Engineer: The surface this binder covers is made mostly of loops carrying aromatic, sulfur-containing and charged side chains, along with part of a helix and a few strand residues. It belongs to a bacterial DUF4920 domain-containing protein.

The target sequence is: MKKIMYAALLCAAMVSCKNSEETKEEETVITEETETANKDLAYASFGEEITAAGALDAATIAERYESLKPGDTISTSFVSTVNSVCKMKGCWMNLEIPGDEDVSVKFKDYGFFVPKDIEGKEVVVEGKAFLKEVSVEDQKHFAEDAGKSEEEIAAITEPKQELAFLANGVLLKQ

The starting minibinder, 71 residues long, is: DEFDRLVRQIRNARNEEEFERYMEELYDYKEDYRERGRDDEELRYMLRELDRLEERYRYQRRRWERQLEQQ

Analyst: Every structure and every change in binding here is predicted, not measured. Mutations are always in the binder, and any residue numbered above 71 is the target's.

Engineer: The first design is Met23Val/Arg61Gln/Arg66Ser. In binder helix 2, Met23 rests on target Met88. In helix 3, Arg61 grazes Lys87 and Arg66 hydrogen-bonds to the Asp145 backbone. What happens?

Analyst: Computed binding is about the same, so the start remains the current lead. The variant cannot be placed reliably on the target, which leaves its contacts unknown.

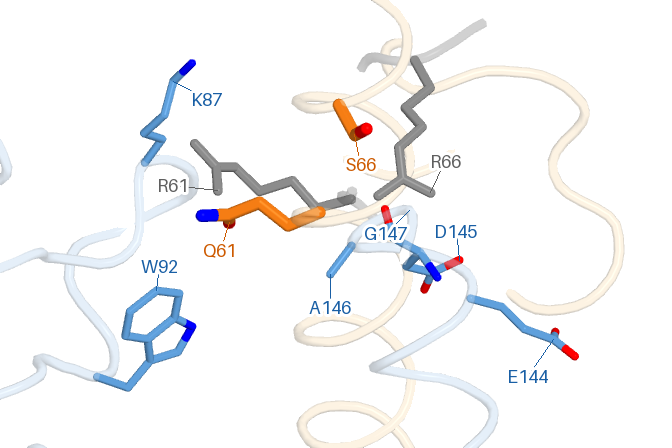
Arg61Gln/Arg66Ser overlaid on the earlier pose near Lys87 and Asp145, with old side chains gray, new ones orange and target residues blue. Throughout, dashed lines are the polar contacts of just the one model drawn; the text follows the consensus of the predictions, so the two can differ.

Engineer: What about Tyr27Leu/Arg52Asp/Glu54Leu? Tyr27 in helix 2 touches Met88, Tyr110 and Phe113. In helix 3, Glu54 touches Tyr110, while Arg52 has no stable partner.

Analyst: Predicted affinity rises sharply, making this the current lead. Leu27 keeps Phe113, Leu54 meets Cys91 and Tyr110, and Asp52 stays free. Leucine probably suits this nonpolar patch better than a glutamate that must shed water, though the mutations share the credit.

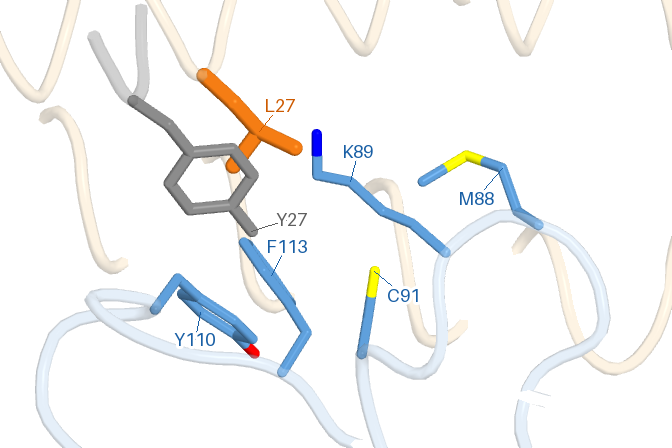
Tyr27Leu among target Met88, Cys91, Tyr110 and Phe113.

Engineer: Gln60Leu/Arg62Glu sits further along helix 3, where Gln60 skims Asp145 and Arg62 makes no lasting contact. How does it compare?

Analyst: It is predicted to bind better, and both mutations carry forward. Leu60 lies against Asp145, and Glu62 and Arg63 reach Ala146, although Glu55 loses its salt bridge to Lys132. A closer fit against the target helix may explain the gain.

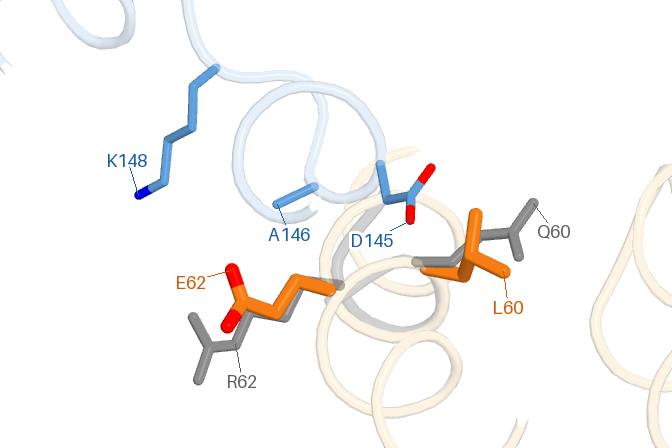
Gln60Leu/Arg62Glu beside target Asp145, Ala146 and Lys148.

Engineer: And Asp39Ser/Glu55Asp? Asp39 is in a loop off the interface. Glu55 pairs with Lys106, touches Phe142 and sits near the similarly charged Glu162.

Analyst: Predicted affinity is essentially unchanged, and the current lead stays. Asp55 pairs with both Lys106 and Lys132, but Asp51 loses its packing against Tyr110, so the effects may cancel.

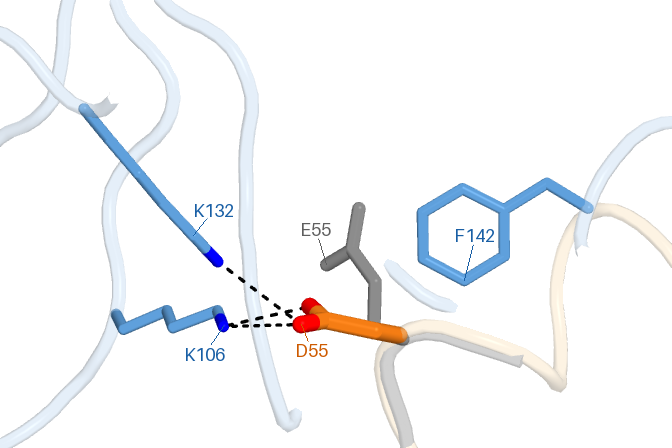
Glu55Asp with target Lys106, Lys132 and Phe142.

Engineer: In Tyr57Phe/Glu62Asp, the old tyrosine contacts Cys86 and Met88 and hydrogen-bonds to the Met88 backbone, while Glu62 touches Ala146. The result?

Analyst: Computed binding goes down. Phe57 still touches Met88 but lacks the hydroxyl for that bond, and the shorter Asp62 misses Ala146. Either loss could matter.

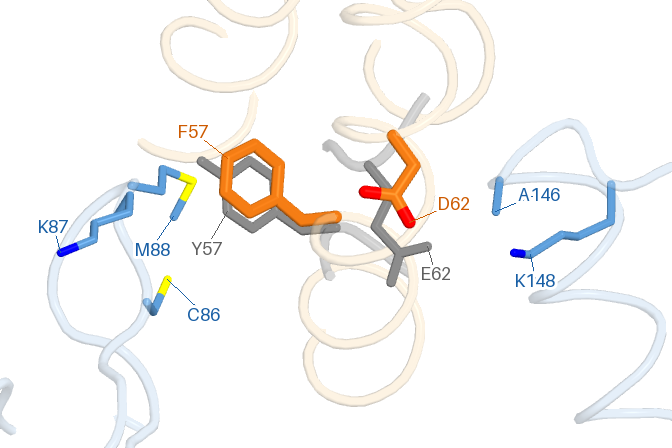
Tyr57Phe/Glu62Asp near target Cys86, Met88 and Ala146.

Engineer: Take Leu47Phe/Asp51Glu/Arg56Phe, all in helix 3. Leu47 touches Asp109, Asp51 pairs with Lys106 and hydrogen-bonds to Tyr110, and Arg56 touches Phe142 and pairs with Asp145.

Analyst: This design is predicted to bind far worse. No dependable pose emerges, so crowding or a lost salt bridge is only a guess.

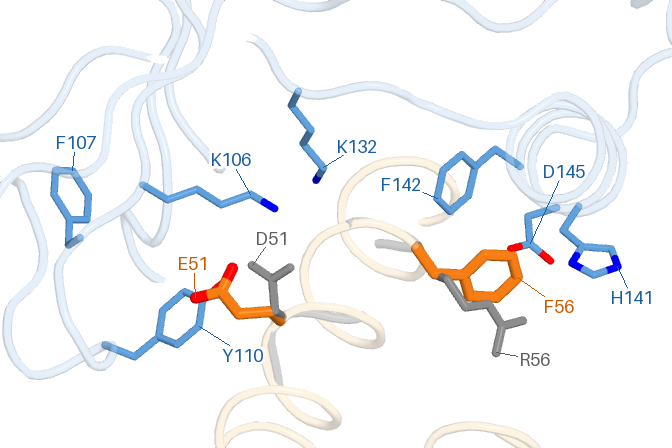
Asp51Glu/Arg56Phe overlaid on the earlier pose, near target Lys106, Tyr110, Phe142 and Asp145.

Engineer: How does Phe19Met/Lys30Met/Arg63Gln fare? Phe19 rests on Met88. Lys30 hydrogen-bonds to the target backbone at Asp109 and Tyr110, as Arg63 does at Glu144 and Asp145.

Analyst: Predicted affinity falls. Neither methionine holds a contact, and Gln63 gives up the backbone bonds while gaining one to Lys148. New polar contacts from Arg34 and Glu55 apparently fail to compensate.

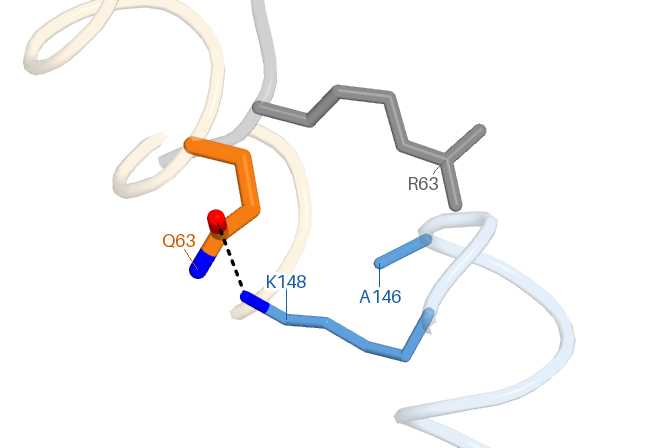
Arg63Gln by target Ala146 and Lys148, with the old binder overlaid on the new pose.

Engineer: Arg56Ser/Tyr57Phe/Arg63His changes the salt-bridge partner of Asp145 and the residues bonded to the backbone at Met88, Glu144 and Asp145. What follows?

Analyst: Computed binding goes down steeply. Ser56 hydrogen-bonds to Asp145, Phe57 touches Met88, and His63 lies on Ala146 and Gly147. The salt bridge and those backbone bonds are gone, plausibly a cumulative cost.

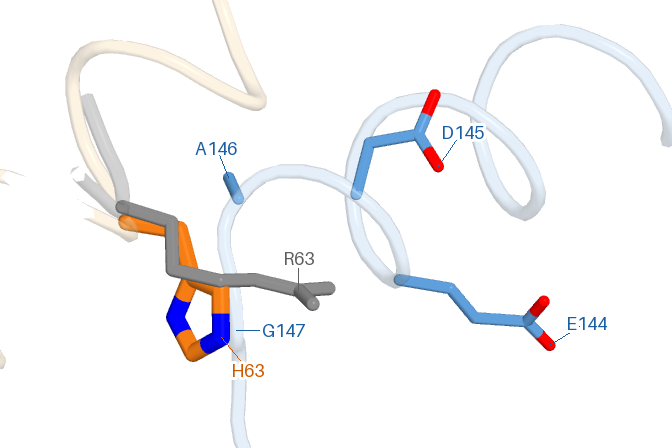
Arg63His beside target residues Glu144 to Gly147.

Engineer: Consider Lys30Tyr/Asp32Glu/Leu47Ile/Leu50Ile. Lys30 bonds to the backbone of Asp109 and Tyr110, which Leu47 and Leu50 respectively touch. Asp32 has no regular partner.

Analyst: Computed binding goes up, and this becomes the current lead. Tyr30 keeps the Asp109 backbone bond and joins both isoleucines against Tyr110, while Glu32 stays free. Elsewhere, Glu24 gains Met88, Leu27 gains Cys91 and Asp28 pairs with Lys89, though some helix 3 contacts lapse. Enclosing Tyr110 may help, but no mutation is isolated.

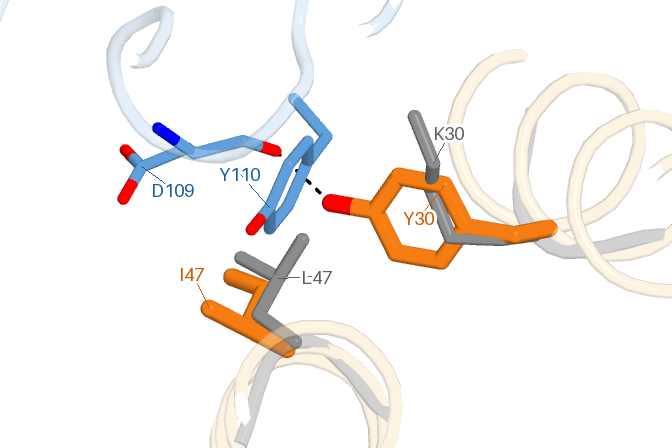
Lys30Tyr/Leu47Ile at target Asp109 and Tyr110, with the old binder overlaid on the new pose.

Engineer: What of Met46Leu/Asp51Glu/Arg56Phe/Leu60Arg? Met46 is off the interface, Asp51 engages Lys106 and Tyr110, and both Arg56 and Leu60 meet Asp145.

Analyst: It is predicted to bind worse. Glu51 and Phe56 touch Tyr110 and Asp145 without the former polar bonds, and Arg60 hardly reaches Asp145. Those losses seem to outweigh new backbone bonds from Arg63 and Arg66.

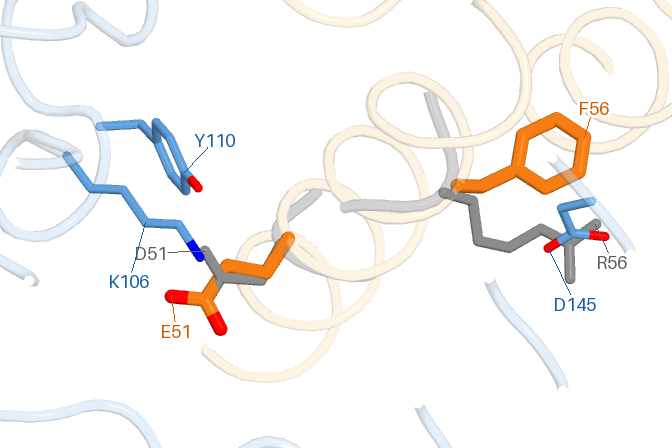
Asp51Glu/Arg56Phe with target Lys106, Tyr110 and Asp145.

Engineer: And Val7Arg/Asp28Arg/Asp51Glu/Arg56Phe? Val7 in helix 1 has no settled contact. Asp28, Asp51 and Arg56 pair with Lys89, Lys106 and Asp145 respectively.

Analyst: Predicted affinity falls a long way. Arg7 and Arg28 find no partner, and Phe56 only brushes Asp145. Glu51 keeps its polar bonds this time, so the lost bridges to Lys89 and Asp145 are likelier causes.

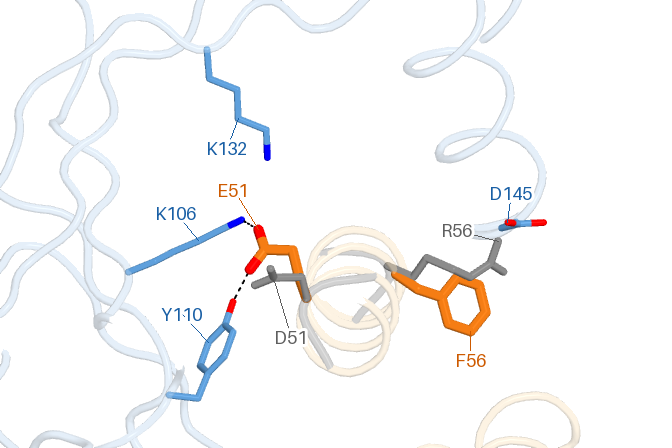
Asp51Glu/Arg56Phe near target Lys106, Tyr110 and Asp145, with the old binder overlaid on the new pose.

Engineer: In Ile47Phe/Arg61Tyr, the isoleucine sits against Asp109 and Tyr110, and the arginine grazes Trp92. Which way does it go?

Analyst: Computed binding goes down greatly. Phe47 keeps the same partners and Tyr61 skims Lys87, which explains little. Packing on Met88, Cys91 and Trp92 is lost at binder positions 24, 27 and 54, so the added bulk may shift the binder.

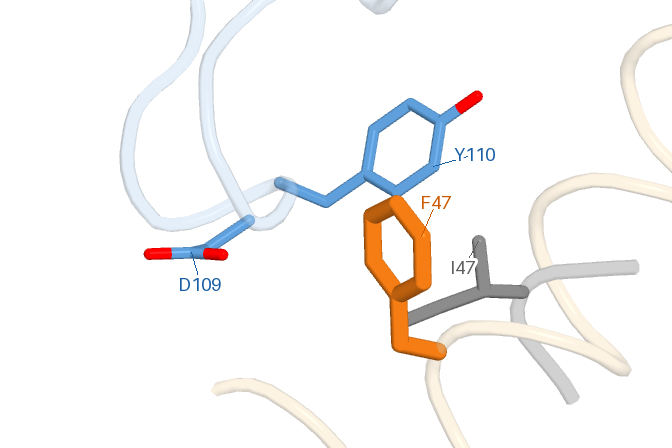
Ile47Phe against target Asp109 and Tyr110.

Engineer: Next is Glu20Val/Arg56Pro/Arg58Lys. Glu20 touches Met88, while Arg56 and Arg58 form salt bridges with Asp145 and Glu162.

Analyst: The design is predicted to bind much worse, and its placement is uncertain. Proline lacks the backbone hydrogen a helix needs and may distort helix 3, but contacts cannot confirm that.

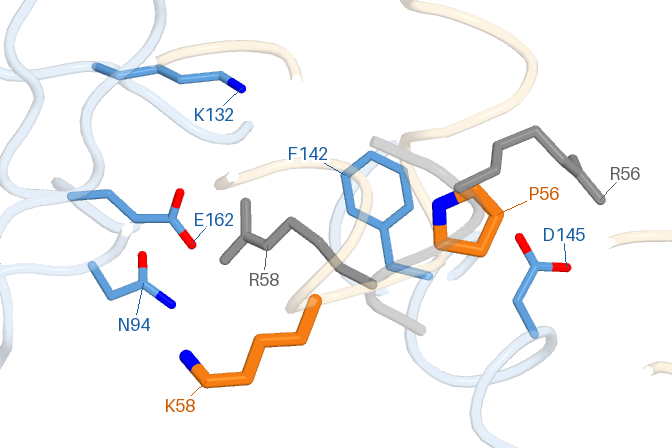
Arg56Pro/Arg58Lys overlaid on the earlier pose, near target Lys132, Asp145 and Glu162.

Engineer: How about Tyr59Arg/Leu60Val/Glu62His/Arg63Glu? All four old residues face the target helix, together covering Phe142 and the stretch from Glu144 to Gly147.

Analyst: Predicted affinity falls. Arg59 pairs with Asp138 and His62 touches Asp145, but Val60 and Glu63 disengage. Glutamate cannot donate arginine's hydrogen bonds to backbone carbonyls, which probably contributes.

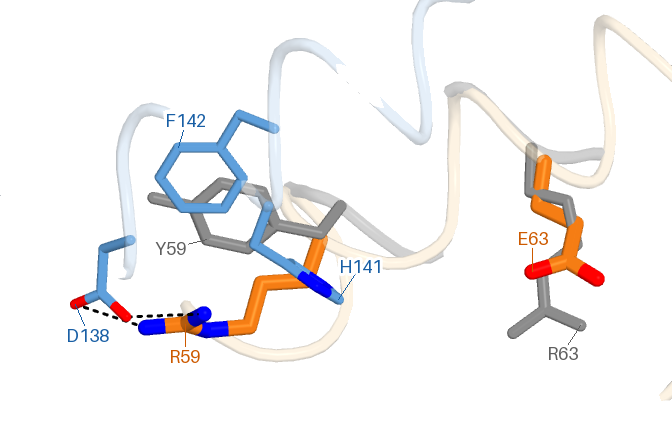
Tyr59Arg/Arg63Glu with target Asp138, His141 and Phe142, the old binder overlaid on the new pose.

Engineer: Leu27Tyr/Ile50Leu restores two starting residues. In the current lead, Leu27 touches Lys89 and Cys91, and Ile50 touches Tyr110. What does that do?

Analyst: Computed binding goes down by a wide margin. Leu50 still meets Tyr110, but Tyr27 turns to Phe113 and the Tyr110 backbone. Glu24 loses Met88, Asp28 loses Lys89 and Tyr30 loses Tyr110, suggesting that the larger ring unseats helix 2.

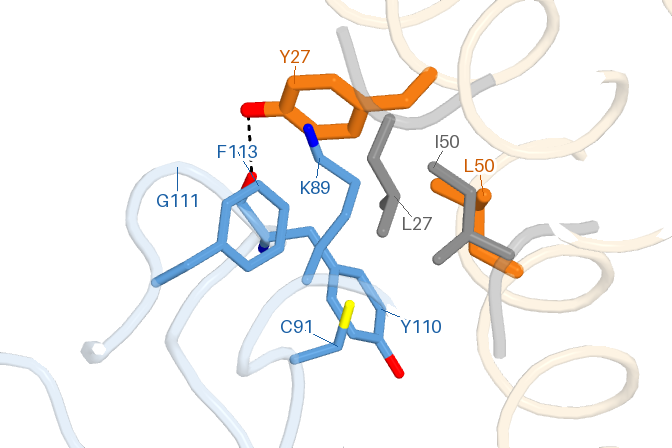
Leu27Tyr/Ile50Leu among target Lys89, Cys91, Tyr110 and Phe113.

Engineer: And Tyr30Arg/Glu31Lys/Ile47Thr? Tyr30 and Ile47 both engage Asp109 and Tyr110, and Glu31 pairs with Lys89.

Analyst: It is predicted to bind far worse. Arg30 gains a salt bridge to Asp109 but leaves Tyr110, Thr47 keeps only Tyr110, and Lys31 has no partner. Asp28 also releases Lys89, so reversing the charge beside that lysine may be costly.

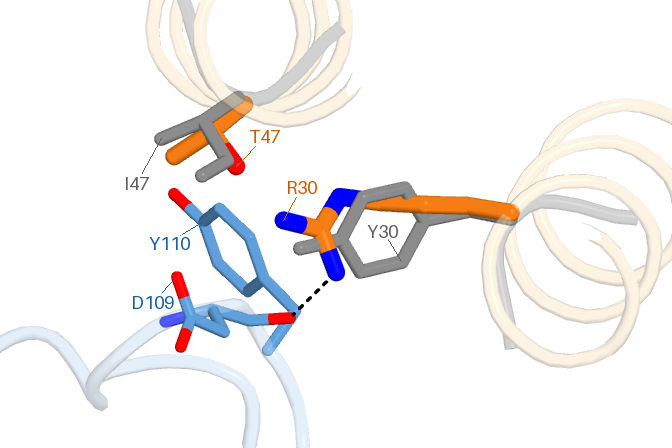
Tyr30Arg/Ile47Thr at target Asp109 and Tyr110, with the old binder overlaid on the new pose.

Engineer: With Glu31Met/Arg56His/Tyr59Ala, the first two old residues pair with Lys89 and Asp145, and Tyr59 lies across Phe142, Asp145 and Ala146. The outcome?

Analyst: Computed binding goes down. Met31 finds Phe113, His56 finds His141 and Phe142, and Ala59 keeps the tyrosine's partners. The new packing seemingly cannot replace the salt bridges, including that between Arg58 and Glu162, which also breaks.

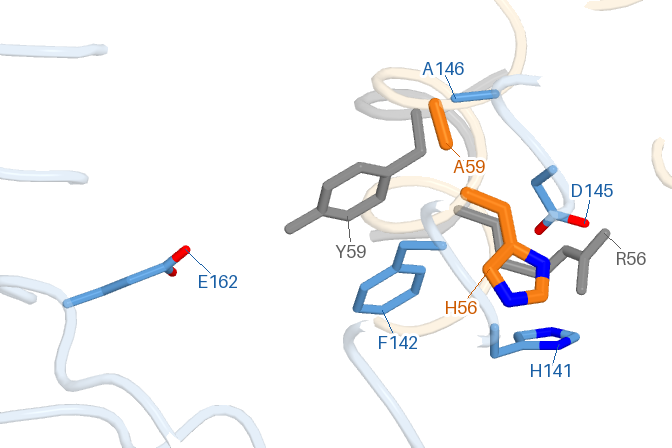
Arg56His/Tyr59Ala beside target His141, Phe142, Asp145 and Ala146.

Engineer: What does Met23Trp/Glu31Phe/Leu60Asn give? Met23 touches Met88, Glu31 pairs with Lys89, and Leu60 rests on Asp145.

Analyst: Predicted affinity falls sharply. Trp23 bonds to the Met88 backbone and touches Cys91, Phe31 meets Gly111 and Phe113, and Asn60 makes only glancing contact. Glu24, Leu27 and Asp28 lose their holds on Met88, Cys91 and Lys89, so bulky rings may again displace helix 2.

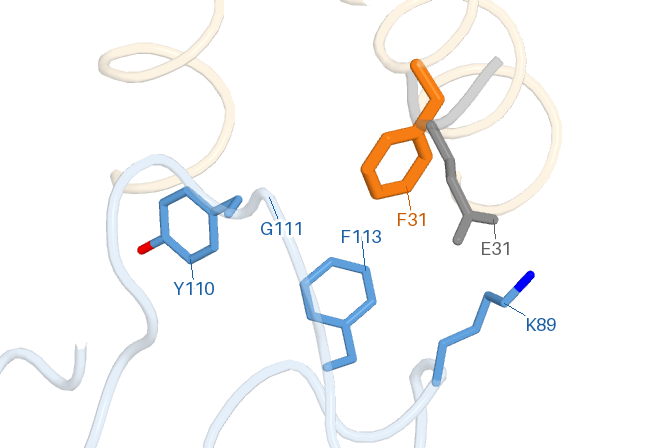
Glu31Phe near target Lys89, Gly111 and Phe113.

Engineer: Which design is best overall?

Analyst: The one combining Tyr27Leu/Arg52Asp/Glu54Leu, Gln60Leu/Arg62Glu and Lys30Tyr/Asp32Glu/Leu47Ile/Leu50Ile. It is predicted to bind far better than the start, with a confidently modelled interface.

Its sequence is: DEFDRLVRQIRNARNEEEFERYMEELLDYYEEYRERGRDDEELRYMIREIDDLLERYRYLRERWERQLEQQ

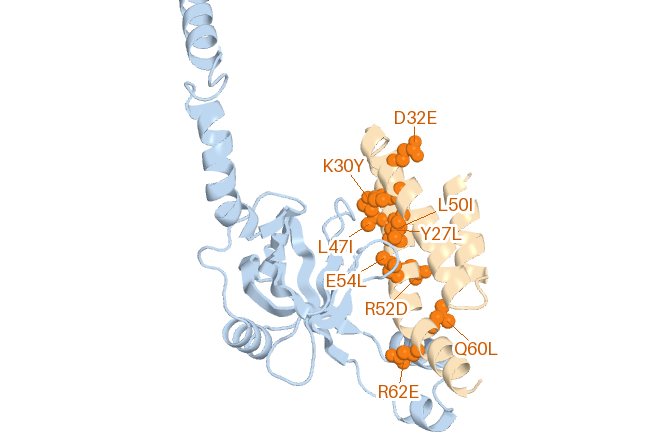
The whole final complex, with the target pale blue, the binder pale orange and side chains that differ from the start as orange spheres.

Engineer: So what does this target want from a binder?

Analyst: The predictions favor a nonpolar center of moderately sized side chains: Leu27 and Leu54 against target Cys91, and Ile47 and Ile50 around Tyr110, flanked by the aromatic Tyr30. Phe19, Met23 and Tyr57 cover Met88.

Around that center they favor complementary charges, with acids at binder positions 28 and 31 for Lys89, at 51 for Lys106 and at 55 for Lys132, and arginines at 56 and 58 for Asp145 and Glu162. Along the target helix, Tyr59, Leu60 and Glu62 supply packing while Arg63 donates hydrogen bonds to its backbone.

They disfavor large rings at 23, 27, 31 and 47, positive charge facing Lys89, and replacing Arg56 or Arg63. Every design changes several residues, so these preferences are inferences, but new contacts repeatedly fail to raise computed binding when helix 2 loses its grip on the loop around Lys89.